# Designing a minibinder against an SRPBCC family protein

The target is an SRPBCC family protein from Actinomycetes.

Target sequence: MFASITPTANEIAATRNGDYIVARADVVMDRAFTVDATPVEVWPWLTQLGKGRAGWYLPRSVERFVPRSRRAIRHVEPQFQELAMGDVIPDYGGPHETFTVASVDAPHSLVYRSHRGRTAVSWSITSTEDADGTRIHLRLRLGPVRHTIIARTAGDLVDALTIAGMAAGLRERV

Starting binder: DLRRRFLQDALLLAAAYFHIVVDDVGDMLARDPSPESRRRAIEYARRMLPQYDPNLPRLAREYERLARQ

Here is the predicted structure of the unmutated complex.
């Protein structure tokens, strides 16, 4: 599971769109996985991801034990495909938790920005075509963070599980 | 190999329920920020977080069934 979402050293070292949003990140979480489809084929699934939109993807083996009202859709929904800079989309954690689209470069780059109190947040999704399909790299940057040990341990585990589920769920859908 | 897949699914299920509860609590407090609402949200979280636990035996039974095939 975790091996399939492990970034390469080059991916960890790479500069990504939106890195400037959190100039001094106390916590950086990098995840990456490959999907057997082209970036153009994958992109509609990335743009619709999220609360109040398509939902958060999970594989069938898990999803059957999740309440039906919380399961993500299994088709491309046209109404969610026009994502533009400045758009505000819901985030999990309540109706006032949001992400703002900081940049869109279809089908390769999507950057969100947010904050949680004083903590600035950026989340970048980068899609690159390679020999095995599309390589998707996700980077979450947070700063300042008061309890860095907790964030780098428990927070990292939650991020890993969240992305692992989404990766498996996305592979079933594409 | 079935044991590894079971552990992976169990962890994903736990994470899914964590996110559901966090989201529901956020909605409750946004709708009603009163101290009464906060108490109800805490009570809800205490009831719901263990819900992934009853599903864990069901998931285990499914993987045991697959192992016998």

Every structure and binding outcome here comes from computation, not measurement.

1. If the binder undergoes D9N, L13K and Y63L, its complex is predicted to form less readily, so the starting design remains the baseline, the design to beat. On the binder's first helix, Asn9 keeps a hydrogen bond to target Ser61 and Lys13 still meets target Phe65, but both leave target Val62. Binder Asn55 and Arg58 also lose Phe65, while position 63 stays peripheral. A lysine on this hydrophobic patch is a plausible cause, though the changes are not separated.

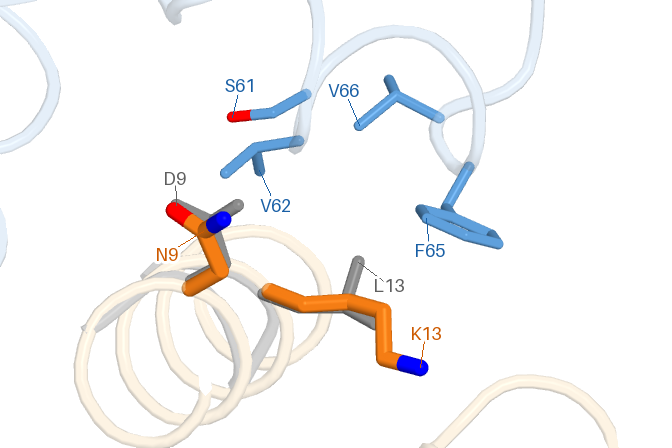
L13K and D9N beside target Ser61, Val62, Phe65 and Val66, with old side chains gray, new ones orange and target residues blue. These views use one predicted model apiece and draw its polar contacts as dashes; the text follows the consensus of the predictions, so the two can differ.

2. Against the target, L11F, A16R and H19S make for a far worse predicted binder. In the baseline, binder Leu11 grazes target Met1 and Leu161, Ala16 lies near target Leu58 and Val66, and His19 hydrogen-bonds to target Thr162. The variant cannot be placed reliably, so there are no new contacts to read. Crowding an arginine into a nonpolar spot could be responsible, as could removing the histidine.

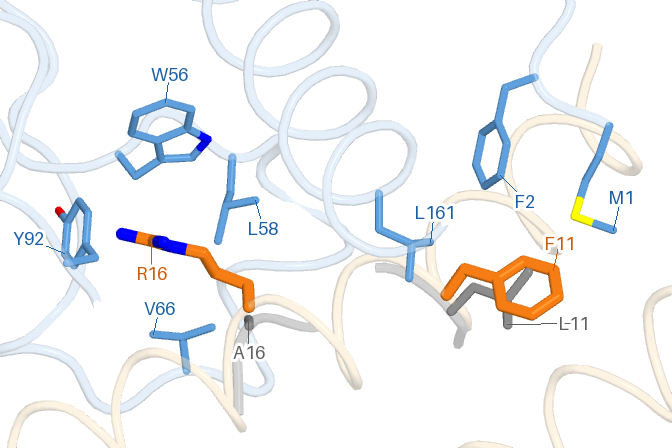
A16R and L11F, with target residues including Met1, Leu58, Val66 and Leu161.

3. L11Q, V22I and D24N versus the baseline is a tie in predicted binding, and the changes are not kept. Binder Gln11 rests more fully on target Met1, and Ile22, like the valine, only brushes target Gly93. Binder Asn24 trades a salt bridge with target Arg70 for a hydrogen bond, while its neighbour Asp23 picks up a bridge to that arginine, perhaps compensating.

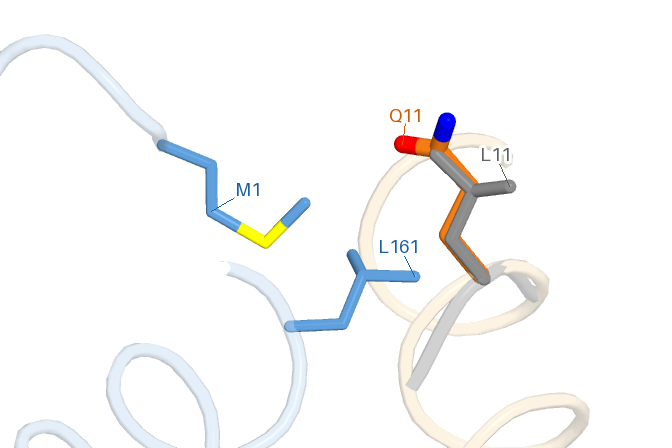
L11Q beside target Met1 and Leu161.

4. A15N, D27E and A30G appear to improve predicted binding, and this variant becomes the baseline. Binder Asn15 stays against target Leu161 and adds a hydrogen bond to Thr162. Where binder Asp27 only met target Pro95, the longer Glu27 also covers Gly94 and reaches Lys51 for a salt bridge. Binder Gly30 largely withdraws from Pro95, and binder Arg31 now lies against it. The extra reach of glutamate is an attractive explanation, but this variant alone cannot assign credit.

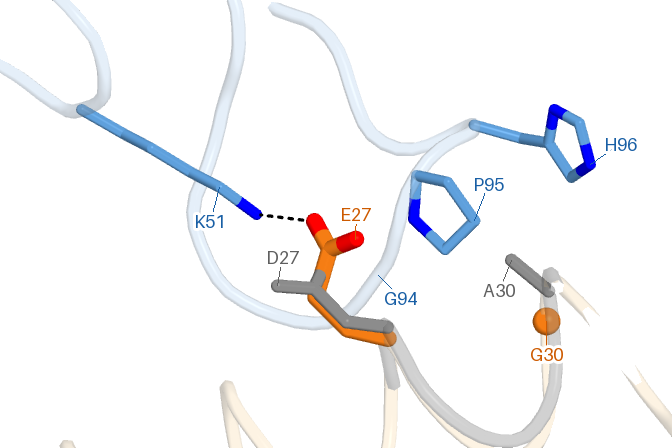
D27E and A30G with target Lys51, Gly94, Pro95 and His96.

5. With G30M, the complex is expected to form less readily. The methionine lies against target Pro95 and His96, which glycine hardly reaches. However, binder Arg31 loses Pro95, Glu27 loses target Gly94, and Asp23 shifts its packing from target Tyr92 to Lys51. A large side chain here seems to disturb how its neighbours fit the target loop, and Gly30 stays.

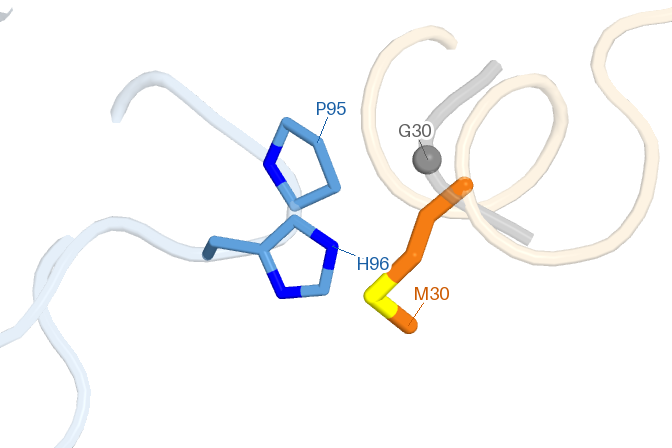
G30M beside target Pro95 and His96.

6. G26N, E27R and N55P make for a worse binder in the prediction. Binder Arg27 gives up the salt bridge to target Lys51 and sits near target Arg70, where like charges should repel. On the second helix, binder Pro55 retains little of the asparagine's contact with target Phe65. Binder Asn26 and His19 gain contacts with target Tyr92, but Asp23 loses its hydrogen bond to the target's Gly93 backbone. Both the charge reversal and the proline are reasonable suspects.

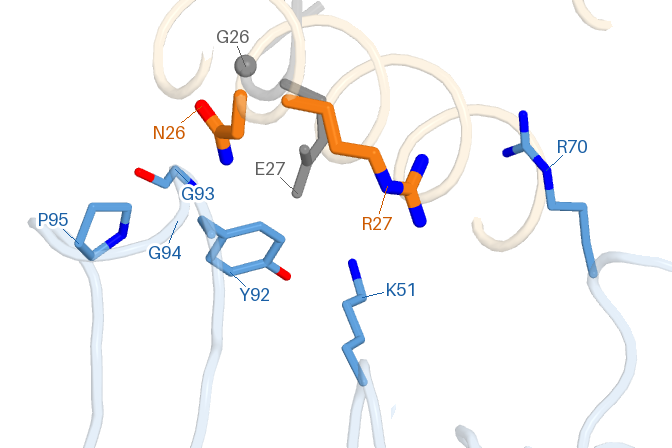
E27R and G26N with target Lys51, Arg70 and the loop from Tyr92 to Pro95.

7. P50R versus the baseline gives a large predicted advantage to the variant, which becomes the new baseline. Neither proline nor arginine at this second-helix position makes a consistent target contact. The gains lie elsewhere: binder Asp23 adds a salt bridge to target Arg70, and binder Asn55 hydrogen-bonds to the backbone of target Phe65. Proline lacks the amide hydrogen used in helical bonding, so replacing it may let the helix settle better. That is an inference, since direct contacts do not explain the gain.

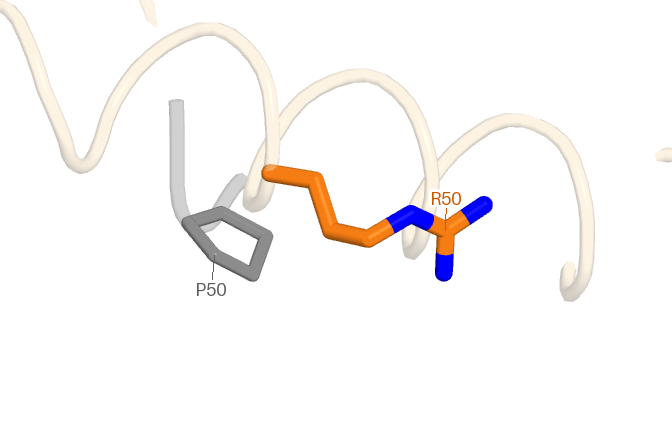
P50R, with the old binder laid onto the new pose and no target residue close enough to draw.

8. D24R appears to have little effect on modelled binding, and Asp24 is retained. The salt bridge to target Arg70 disappears, leaving only a glancing contact, while binder Ile20 gains packing against target Pro67. Binder Asp23 also pairs with Arg70, which may make a second acid dispensable.

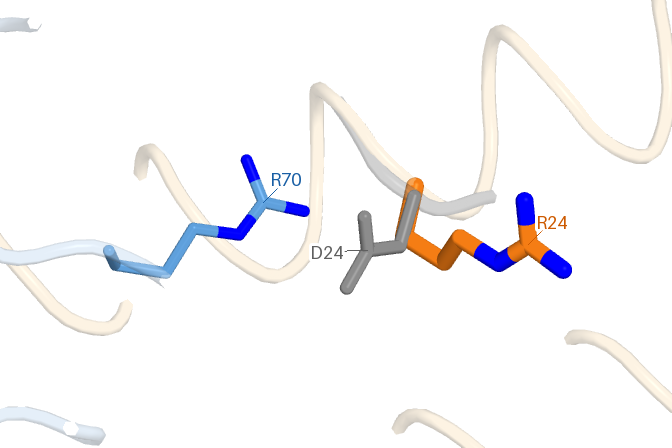
D24R beside target Arg70.

9. If the binder undergoes N15A, the complex is predicted to form about as readily. Alanine still touches target Leu161, but the hydrogen bond to target Thr162 goes, as does the contact between binder Phe18 and target Val158. Asn15 stays, although this reversion suggests that the gain in variant 4 owes more to positions 27 or 30.

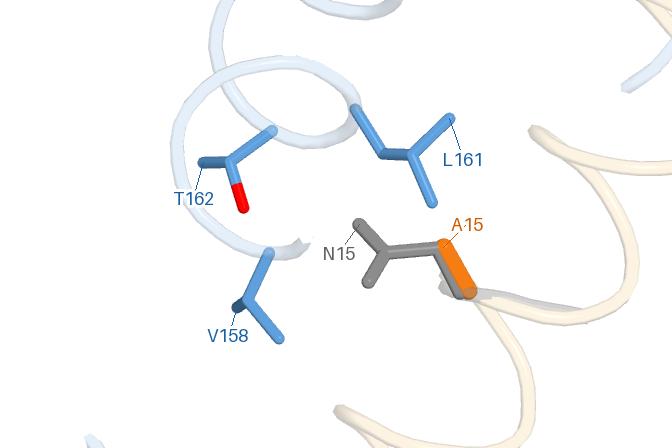
N15A with target Val158, Leu161 and Thr162.

10. G26H, N55Y and L59Y make for a much worse predicted binder. Binder His26 settles against target Gly93, and both tyrosines contact target Phe65, as their predecessors do. The visible loss is the hydrogen bond from binder Asn55 to the Phe65 backbone. That alone may not account for so large a drop; two added rings could also crowd the phenylalanine or the binder's own helices.

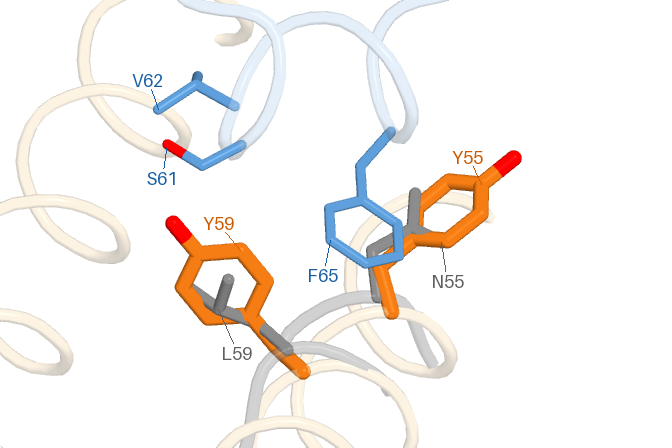
L59Y and N55Y with target Ser61, Val62 and Phe65.

11. Q8L against the baseline is a tie in computed binding, so Gln8 stays. The glutamine lies against target Met1, whereas leucine only skims target Phe2. This particular contact with the start of the target chain seems to contribute little.

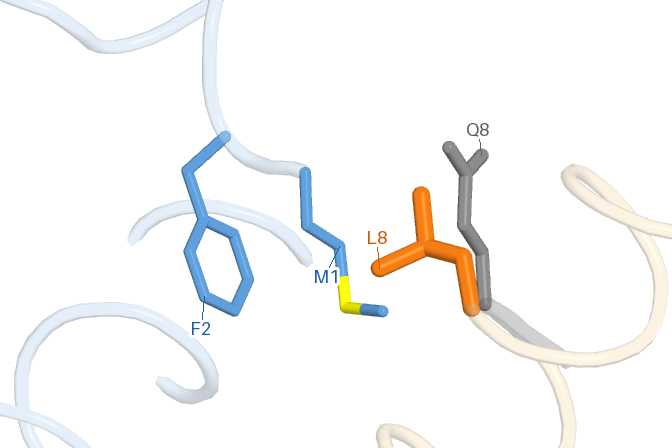
Q8L beside target Met1 and Phe2.

12. N15T appears to leave predicted binding essentially unchanged and is not adopted. Like alanine, threonine keeps target Leu161 but loses the hydrogen bond to Thr162, and binder Phe18 again leaves target Val158. Three fairly small side chains perform alike here, suggesting that modest packing against Leu161 is enough.

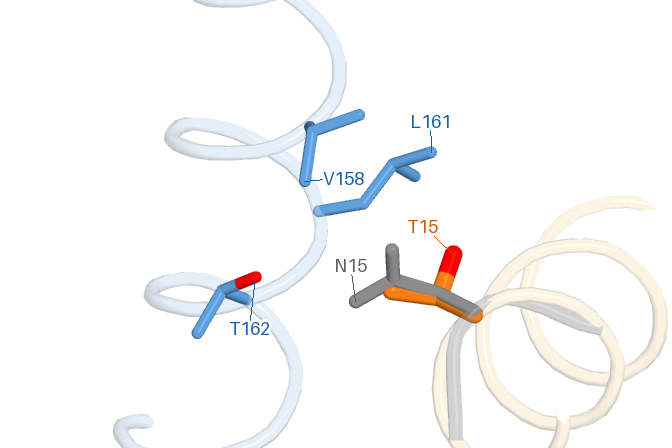
N15T with target Val158, Leu161 and Thr162.

13. With R58Y, the complex is predicted to form less readily. Both side chains lie against target Phe65 and nothing else visibly shifts, so the contacts do not explain the result. The flexible arginine may fit around the ring more easily than a rigid tyrosine, or its charge may matter.

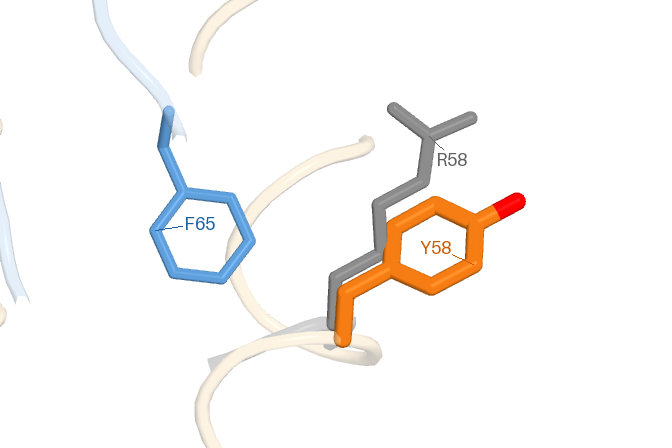
R58Y beside target Phe65.

14. E27L makes for a worse binder in the model. Leucine preserves the packing against target Gly94 and Pro95 but cannot form the salt bridge to Lys51, and binder Asp23 also loses its bridge to target Arg70. Because this is a single change that keeps the packing, it points to the carboxylate as the useful feature, in line with variant 6.

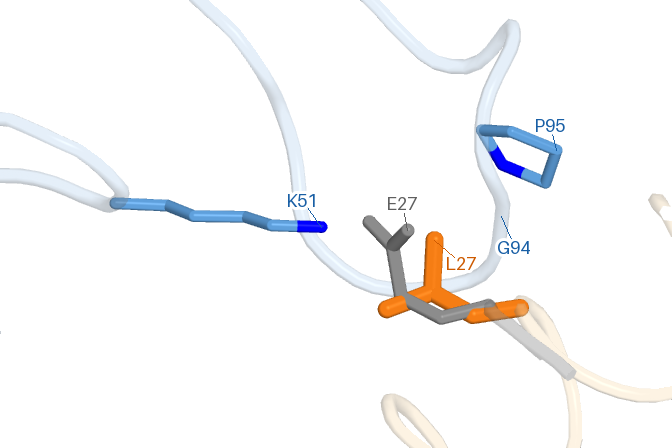
E27L with target Lys51, Gly94 and Pro95.

15. Comparing D23V, E62D and Y63T with the baseline, the predicted advantage goes to the baseline. Binder Val23 touches target Lys51 and Tyr92 but forfeits the salt bridges to Lys51 and Arg70 and the hydrogen bond to the Gly93 backbone. Binder Glu27 also comes off target Gly94 and Pro95. Binder Asp62 keeps the bridge to target Arg64, Thr63 loses a faint contact with target Ser61, and binder Arg65 now approaches the like-charged Arg64. Losing the Asp23 network is a likely cost, though it is not isolated.

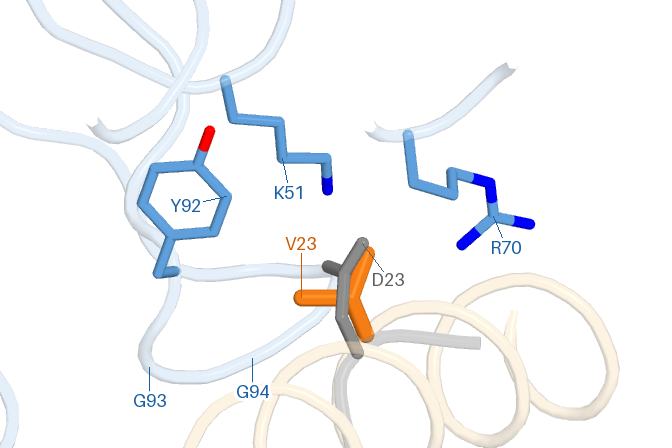
D23V with target Lys51, Arg70, Tyr92, Gly93 and Gly94.

16. Q8I appears to impair predicted binding. Isoleucine loses target Met1 and finds no lasting partner. Leucine loses Met1 without penalty, so the missing contact is not a sufficient explanation. The β-branched isoleucine may simply suit the binder's helix less well than glutamine or leucine.

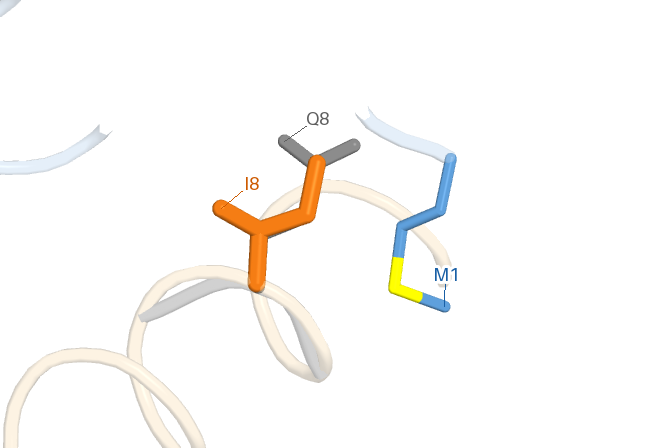
Q8I beside target Met1.

17. If the binder undergoes Q8L, N15S and Y63S, the complex is expected to form far less readily. Binder Leu8 again leaves target Met1, Ser15 keeps target Leu161 without bonding to Thr162, and Ser63 no longer reaches target Ser61. Binder Asn55 loses its hydrogen bond to target Phe65, and binder Arg65 again nears target Arg64. Since Q8L alone and other small residues at 15 are tolerated, suspicion falls on Y63S. The tyrosine may support the binder's fold, although a combined effect remains possible.

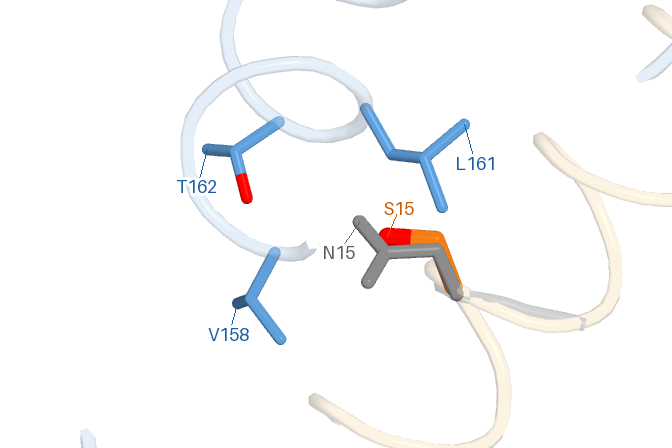
N15S with target Val158, Leu161 and Thr162.

The best design is variant 7, which carries A15N, D27E, A30G and P50R. It is predicted to bind far better than the start, with a confidently modelled interface.

Final binder: DLRRRFLQDALLLANAYFHIVVDDVGEMLGRDPSPESRRRAIEYARRMLRQYDPNLPRLAREYERLARQ

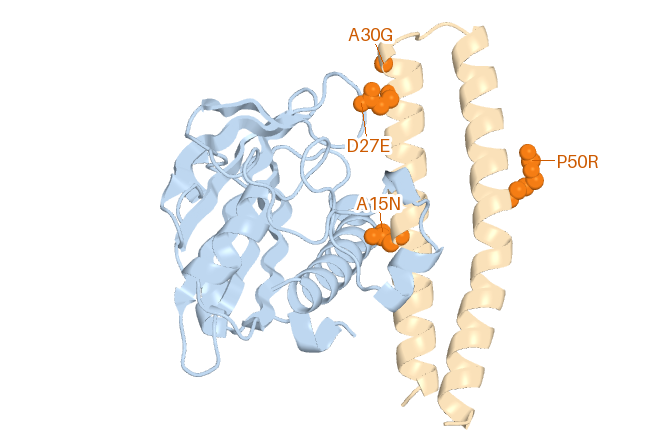
The final complex, with the target pale blue, the binder pale orange and side chains that differ from the start as orange spheres.

The predictions favor a first helix that is hydrophobic along one stretch and acidic further on. Binder Leu12 and Leu13 cover the target surface around Val62, Phe65 and Leu161, while Tyr17 and His19 hydrogen-bond to the target's Phe65 backbone and Thr162. Acids are preferred at binder positions 23 and 27, facing target Lys51, Arg70 and the loop from Tyr92 to Pro95, with the cleanest evidence for Glu27. Position 15 accepts several small residues, and position 24 tolerates even charge reversal.

On the second helix, the predictions favor arginine over proline at 50, with Asn55, Arg58 and Leu59 around target Phe65 and an acid at 62 opposite target Arg64. Single changes argue against isoleucine at 8, leucine at 27, methionine at 30 and tyrosine at 58. Combined changes suggest, less firmly, avoiding positive charges at 13, 16 and 27, tyrosines at 55 and 59, and the removal of Tyr63.